# Side-chain changes in a minibinder against a Tat pathway signal protein

One arginine stands out in the binding site of this Tat pathway signal protein from Pseudomonadota. It sits in a loop and meets each of the last three residues of the starting design, an 85-residue minibinder. All structures and binding effects described here are computed, and none has been measured.

Target sequence: MKRRDLIIGGGAIAALGLTAHALTRGPSYETEAAALRAPRSPQAMGEFEFLVHHATLAANSHNTQPWLFSGGADQVTIRPDLARATPVVDPDHHHVFASLGCAAENLGLAASVAGRSSAIESLDGNNGLRVSLGGAGATPDPLFDAITERQCTRSVYDGRPVPAADLAAIEAAAAVDGCSVMLVTDTPRMEQILELIVTANTAQVEDPAFVAELKRWIRFNAGEALRQRDGLYSACSGNPSLPGFIARPAFGLVFTAEAENAKCADQVRSSAGFAVFVSERDDPEHWVRAGRSYQRFALASTARGIRHAFLNQPVEVARMRPELAALLGTGGRRPDLLVRFGYARPMPRSLRRPLGDVIVTA

Starting design: GDWDWYSEEEREEQEIYQLQRIRKYLRRLAMRLREKIARMRDAGDNSGELKKLEALLEIVYVMLANIDVPDDENGDRWEGSFRWE

That arginine is the target's Arg154. The binder reaches it with a C-terminal tail, while its two helices rest on a largely nonpolar stretch of the target from Pro240 to Val254. Each mutant is made from the current lead and compared with it, beginning with the starting design.

## Y25E

Grafting Y25E onto the starting design is predicted to loosen its grip on the target greatly. Tyr25, in the binder's first helix, lies against the target's Pro240, Leu242 and Val254. With glutamate there, the binder cannot be placed reliably, so there are no new contacts to read. A charged carboxylate is probably a poor substitute for a ring on this greasy patch. Tyr25 stays.

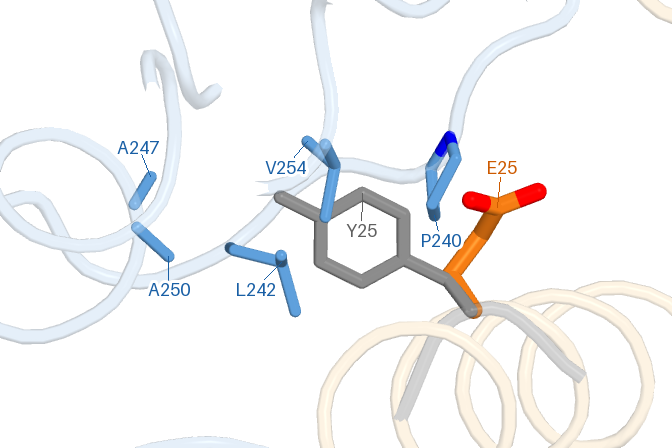
Y25E is shown near the target's Pro240, Leu242 and Val254, with the old side chain gray, the new one orange and target residues blue. These views use one predicted model apiece and draw its polar contacts as dashes; some don't hold up in repeat predictions, and the text doesn't count them.

## R21N

The model's output for R21N is improved binding to the target. In the first helix, Arg21 touches the target's Gly238 and hydrogen-bonds to its backbone. Asparagine keeps the bond with a shorter, neutral side chain. Elsewhere, the binder's Glu13 gains a salt bridge to the target's Arg345, and its Ile22 reaches Pro240, so the smaller residue may help the helix settle. This mutant becomes the current lead.

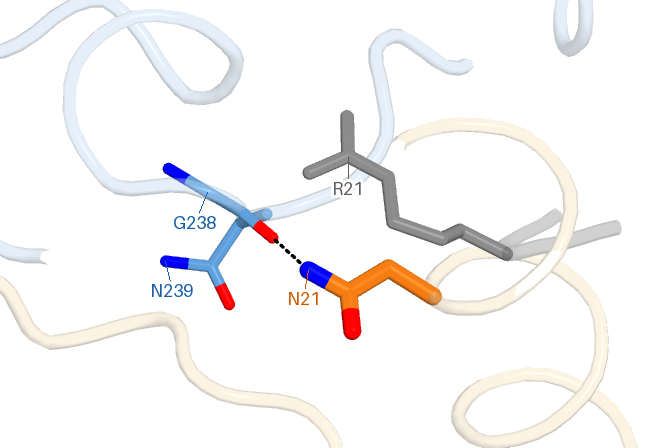
R21N is shown beside the target's Gly238 and Asn239.

## F82W

If the binder is given F82W, it is expected to bind about as well as before. Phe82, in the tail, occupies a target pocket that includes Leu214, Ile218, Leu232 and Phe251. Tryptophan keeps these neighbors and adds Ser234 and Phe255, while the binder's Val62 leaves the target's Ala15. The larger ring brings no apparent net benefit and is not kept.

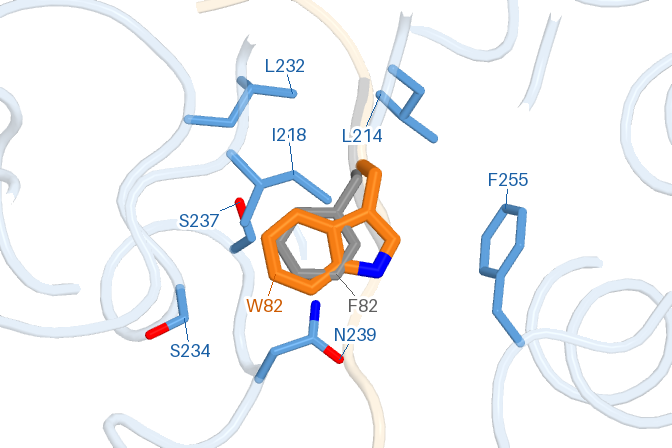
F82W is shown among the target's Leu214, Ile218, Leu232 and Phe255.

## E13L/Y25F/R28G

Under E13L/Y25F/R28G, the interface is predicted to become weaker. All three changes lie in the first helix. Phe25 keeps the tyrosine's packing partners, but Leu13 gives up the salt bridge to the target's Arg345, Gly28 gives up a hydrogen bond to its Thr256, and the binder shifts. Glycine also tends to destabilize helices. The blame cannot be assigned to one change, and none is carried forward.

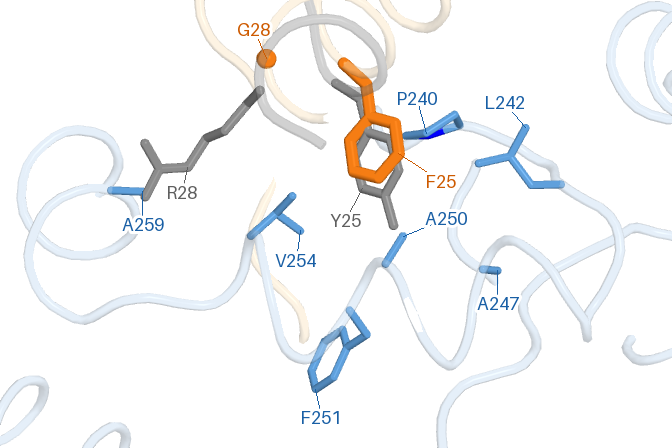
Y25F and R28G are shown with the target's Pro240, Leu242, Val254 and Ala259.

## K52F

Grafting K52F onto the current lead leaves its predicted grip essentially unchanged. Lys52, in the second helix, has no lasting contact with the target, whereas phenylalanine reaches the target's Pro249. Aromatic rings often stack well on proline, but this contact may be too peripheral to matter. Lys52 stays.

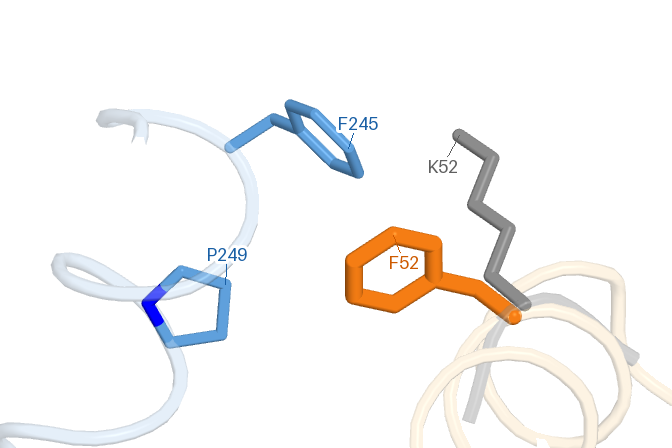
K52F is shown near the target's Phe245 and Pro249.

## F82Y

For F82Y, the model reports much the same binding. Tyrosine touches the same pocket residues as the binder's Phe82 and adds a hydrogen bond to the target's Asn239. That bond may only repay the cost of taking a polar group out of water. The current lead keeps phenylalanine.

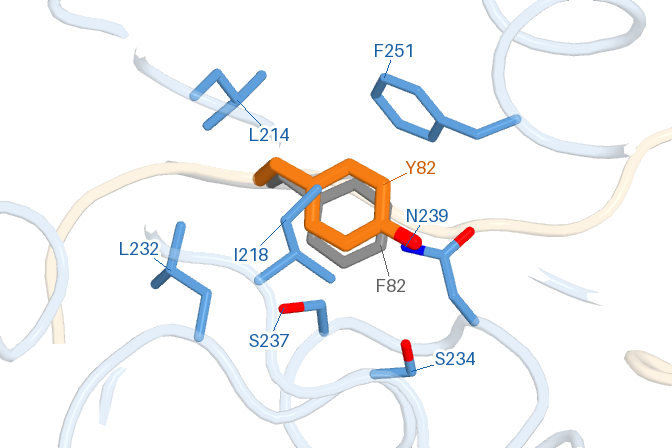
F82Y is shown with the target's Leu214, Leu232, Asn239 and Phe251.

## R32N/G80D/F82L

Given R32N/G80D/F82L, the binder is expected to bind far worse. Asn32, in the first helix, preserves the arginine's packing and hydrogen bond with the target's Leu253. In the tail, Asp80 puts a side chain against the target's Arg154, Ser155 and Ser237, where glycine has none, and Leu82 retains only Asn239 of its pocket partners. The binder shifts, and its Arg77 and Glu79 lose contacts. Crowding at position 80 could distort the tail, although this mutant cannot separate the three changes. All are dropped.

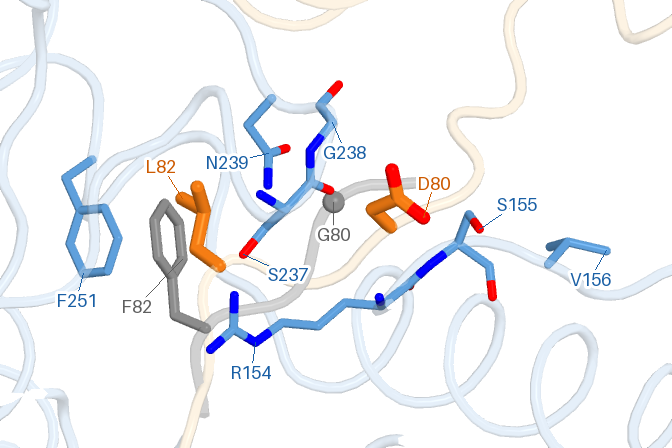
F82L and G80D are shown with the target's Arg154, Ser155, Ser237 and Asn239.

## F82V

Under F82V, the modelled interface becomes neither stronger nor weaker. Valine loses the ring's pocket contacts and touches only the target's Phe255, while the binder's Trp5 picks up the target's Pro346. The contacts do not readily explain this tolerance. It does suggest that losing the ring is not enough to account for the previous mutant. Phe82 stays.

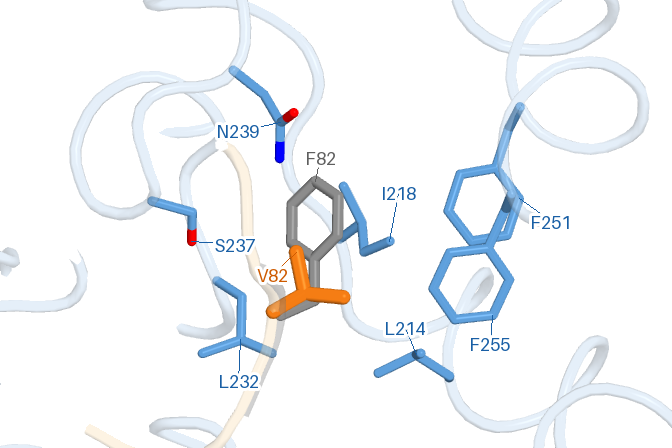
F82V is shown among the target's Leu214, Ile218, Phe251 and Phe255.

## G80S

Grafting G80S onto the current lead is predicted to loosen its grip. The backbone of the binder's Gly80 hydrogen-bonds to the target's Lys263, whereas serine bonds to Ser237 and Asn239. Nearby, the binder's Trp78 loses its hold on the target's Asn239 and Val254, and its Arg28 ends up close to the like-charged Lys263. Glycine may permit a tail conformation that a side chain disturbs, which would also fit the mutant containing G80D. Gly80 is retained.

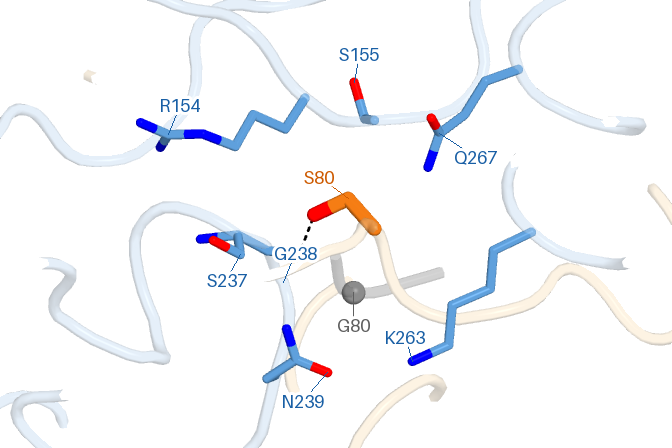
G80S is shown with the target's Ser237, Asn239 and Lys263.

## Q18K

The computed result for Q18K is practically unaltered binding. Gln18, in the first helix, only grazes the target's Ala235 and Pro348. Lysine brings a positive charge near the target's Arg25, but a flexible side chain with water around it can probably soften the repulsion. The change is set aside.

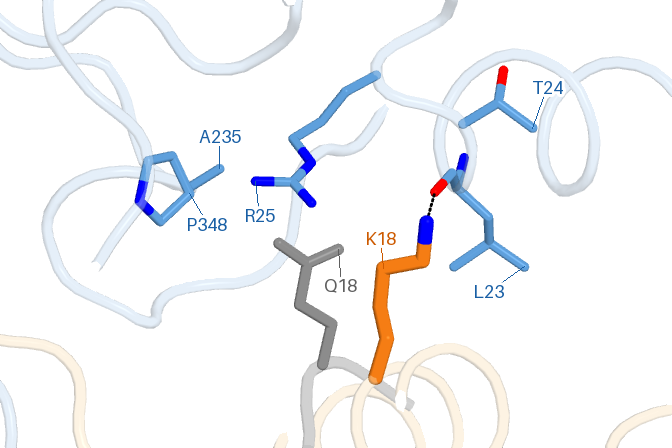
Q18K is shown near the target's Arg25, Ala235 and Pro348.

## R28F

If the binder is given R28F, it is expected to bind better. Arg28 hydrogen-bonds to the target's Thr256, while phenylalanine lies against Val254 and Ala259. One helical turn from the binder's Tyr25, the new ring plausibly extends the same hydrophobic patch. The gain comes even though the binder's Glu13 loses its salt bridge. R28F joins R21N in the current lead.

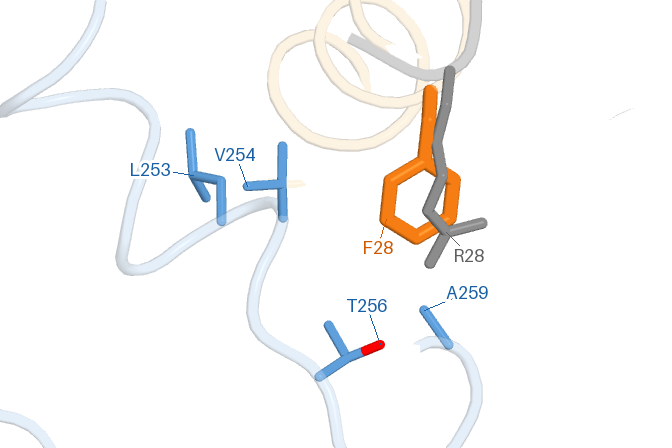
R28F is shown with the target's Val254, Thr256 and Ala259.

## I22M

Under I22M, the interface is predicted to become stronger. Ile22, in the first helix, contacts the target's Leu23 and Pro240; methionine contacts Pro240 and Leu242. Its unbranched, flexible side chain may follow this nonpolar surface more closely. The binder's Tyr17 also gains the target's Met347, though a few contacts elsewhere lapse. I22M is carried forward.

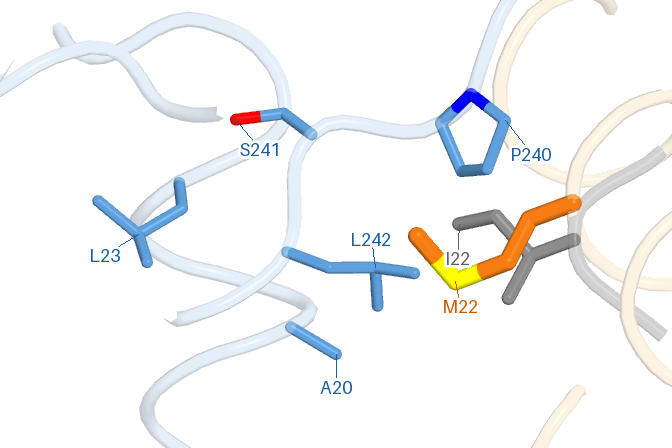
I22M is shown with the target's Leu23, Pro240 and Leu242.

## D4Y

Adding D4Y to the current lead leaves its computed grip about the same. Asp4, in the binder's N-terminal loop, has no persistent partner, and tyrosine leans on the target's Glu149. A ring resting on a charged residue probably buries little nonpolar surface. Asp4 stays.

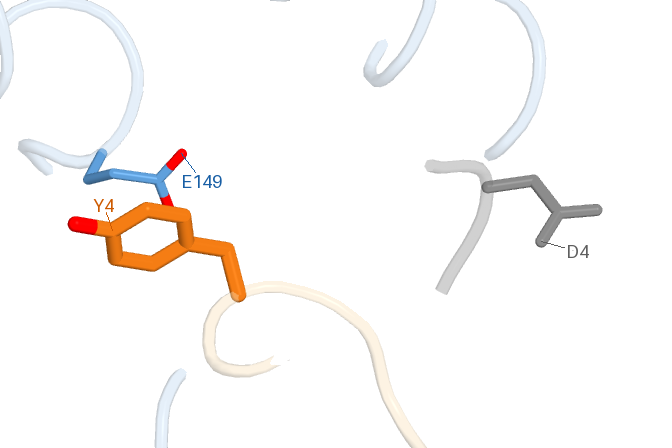
D4Y is shown beside the target's Glu149, with the old binder laid onto the new pose.

## E13W/E79G/R83T

The model's output for E13W/E79G/R83T is improved binding. Glu13 by now only brushes the target's Arg345, whereas tryptophan packs against it, a pairing that can offer cation–π attraction. The binder's Glu10 also forms a salt bridge with that arginine.

In the tail, Gly79 gives up the glutamate's contacts with the target's Val156. Thr83 trades the arginine's hydrogen bonds to the target's Arg154, Asn201 and Gln204 for packing against Arg154 and Phe310. The benefit could come from the helix, the tail or both, so no single change earns the credit. All three enter the current lead.

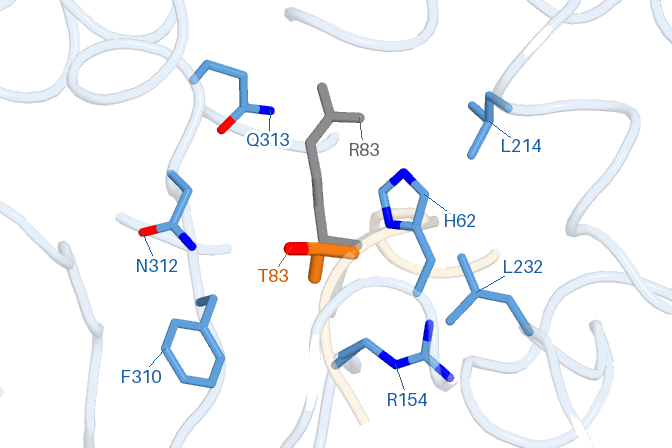
R83T is shown with the target's Arg154, Phe310 and Gln313.

## Q18I/W84I/E85L

Given Q18I/W84I/E85L, the binder is expected to bind worse. Trp84 fills a target pocket that includes Ala59, His95, Phe310 and Leu337, and Glu85 forms a salt bridge with the target's Arg154 and a hydrogen bond with Ser350. In the mutant the binder moves: Ile84 lies against Arg154 and Leu232, and Leu85 takes over part of the tryptophan's pocket. In the first helix, Ile18 swaps a hydrogen bond to the target's Ala235 for contact with its Arg25.

A less well filled pocket and a lost charge pair are plausible causes, but neither is tested alone. The changes are dropped.

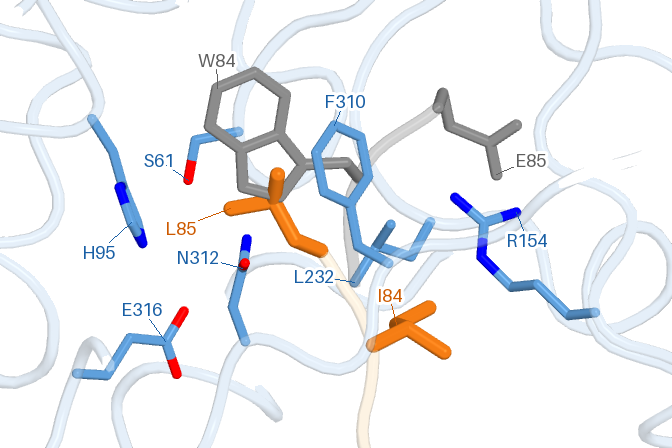
E85L and W84I are shown with the target's His95, Arg154, Leu232 and Phe310, with the old binder laid onto the new pose.

## I67L

Under I67L, the predicted interface becomes neither stronger nor weaker. Ile67, in the loop after the second helix, skims the target's Thr19, and leucine finds no regular partner. There seems to be little here to lose, and Ile67 stays.

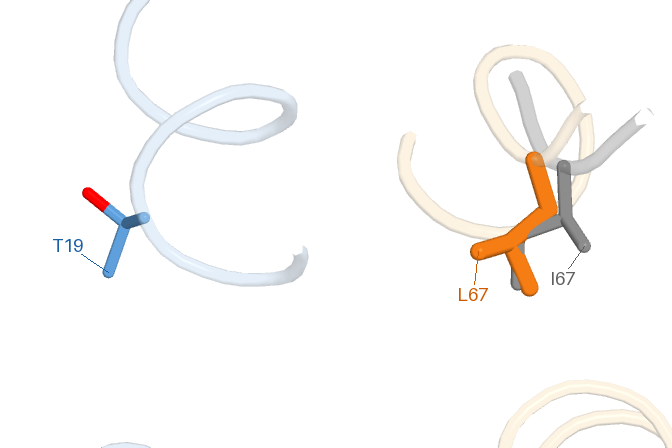
I67L is shown near the target's Thr19.

## What this target wants from a binder

The best design overall carries E13W/R21N/I22M/R28F/E79G/R83T. It is predicted to bind far better than the starting design, and its interface is modelled with confidence.

Final design: GDWDWYSEEEREWQEIYQLQNMRKYLRFLAMRLREKIARMRDAGDNSGELKKLEALLEIVYVMLANIDVPDDENGDRWGGSFTWE

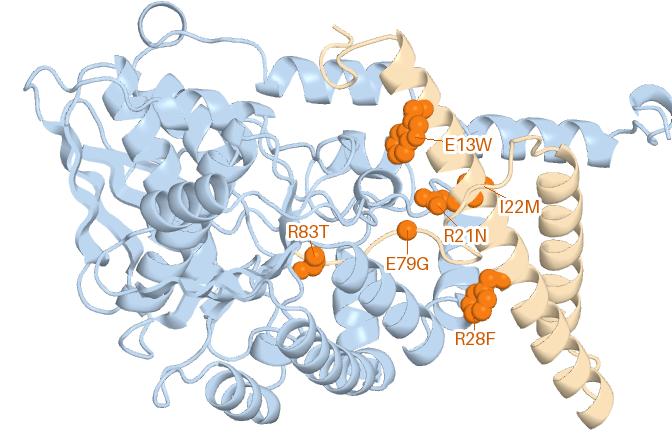
The whole final complex is shown with the target pale blue, the binder pale orange and the side chains that differ from the start as orange spheres.

The predictions favor a first helix that presents a nonpolar face to the target's Pro240, Leu242, Val254 and Ala259. On the binder, this means methionine at 22, tyrosine at 25 and phenylalanine at 28, with a short, neutral asparagine at 21 to bond to the backbone of the target's Gly238. Tryptophan at 13, against the target's Arg345, is favored as part of a set with the binder's Gly79 and Thr83.

In the tail, they favor glycine at 80 and, on the evidence of a combined change, keeping Trp84 in its pocket and Glu85 paired with the target's Arg154. Binder position 82 is more permissive, with phenylalanine, tryptophan, tyrosine and valine faring about equally. New aromatic contacts at outlying positions 4 and 52 bring no predicted gain. The changes to avoid are an acidic residue at 25, a side chain at 80, and probably aliphatic replacements for the terminal tryptophan and glutamate together.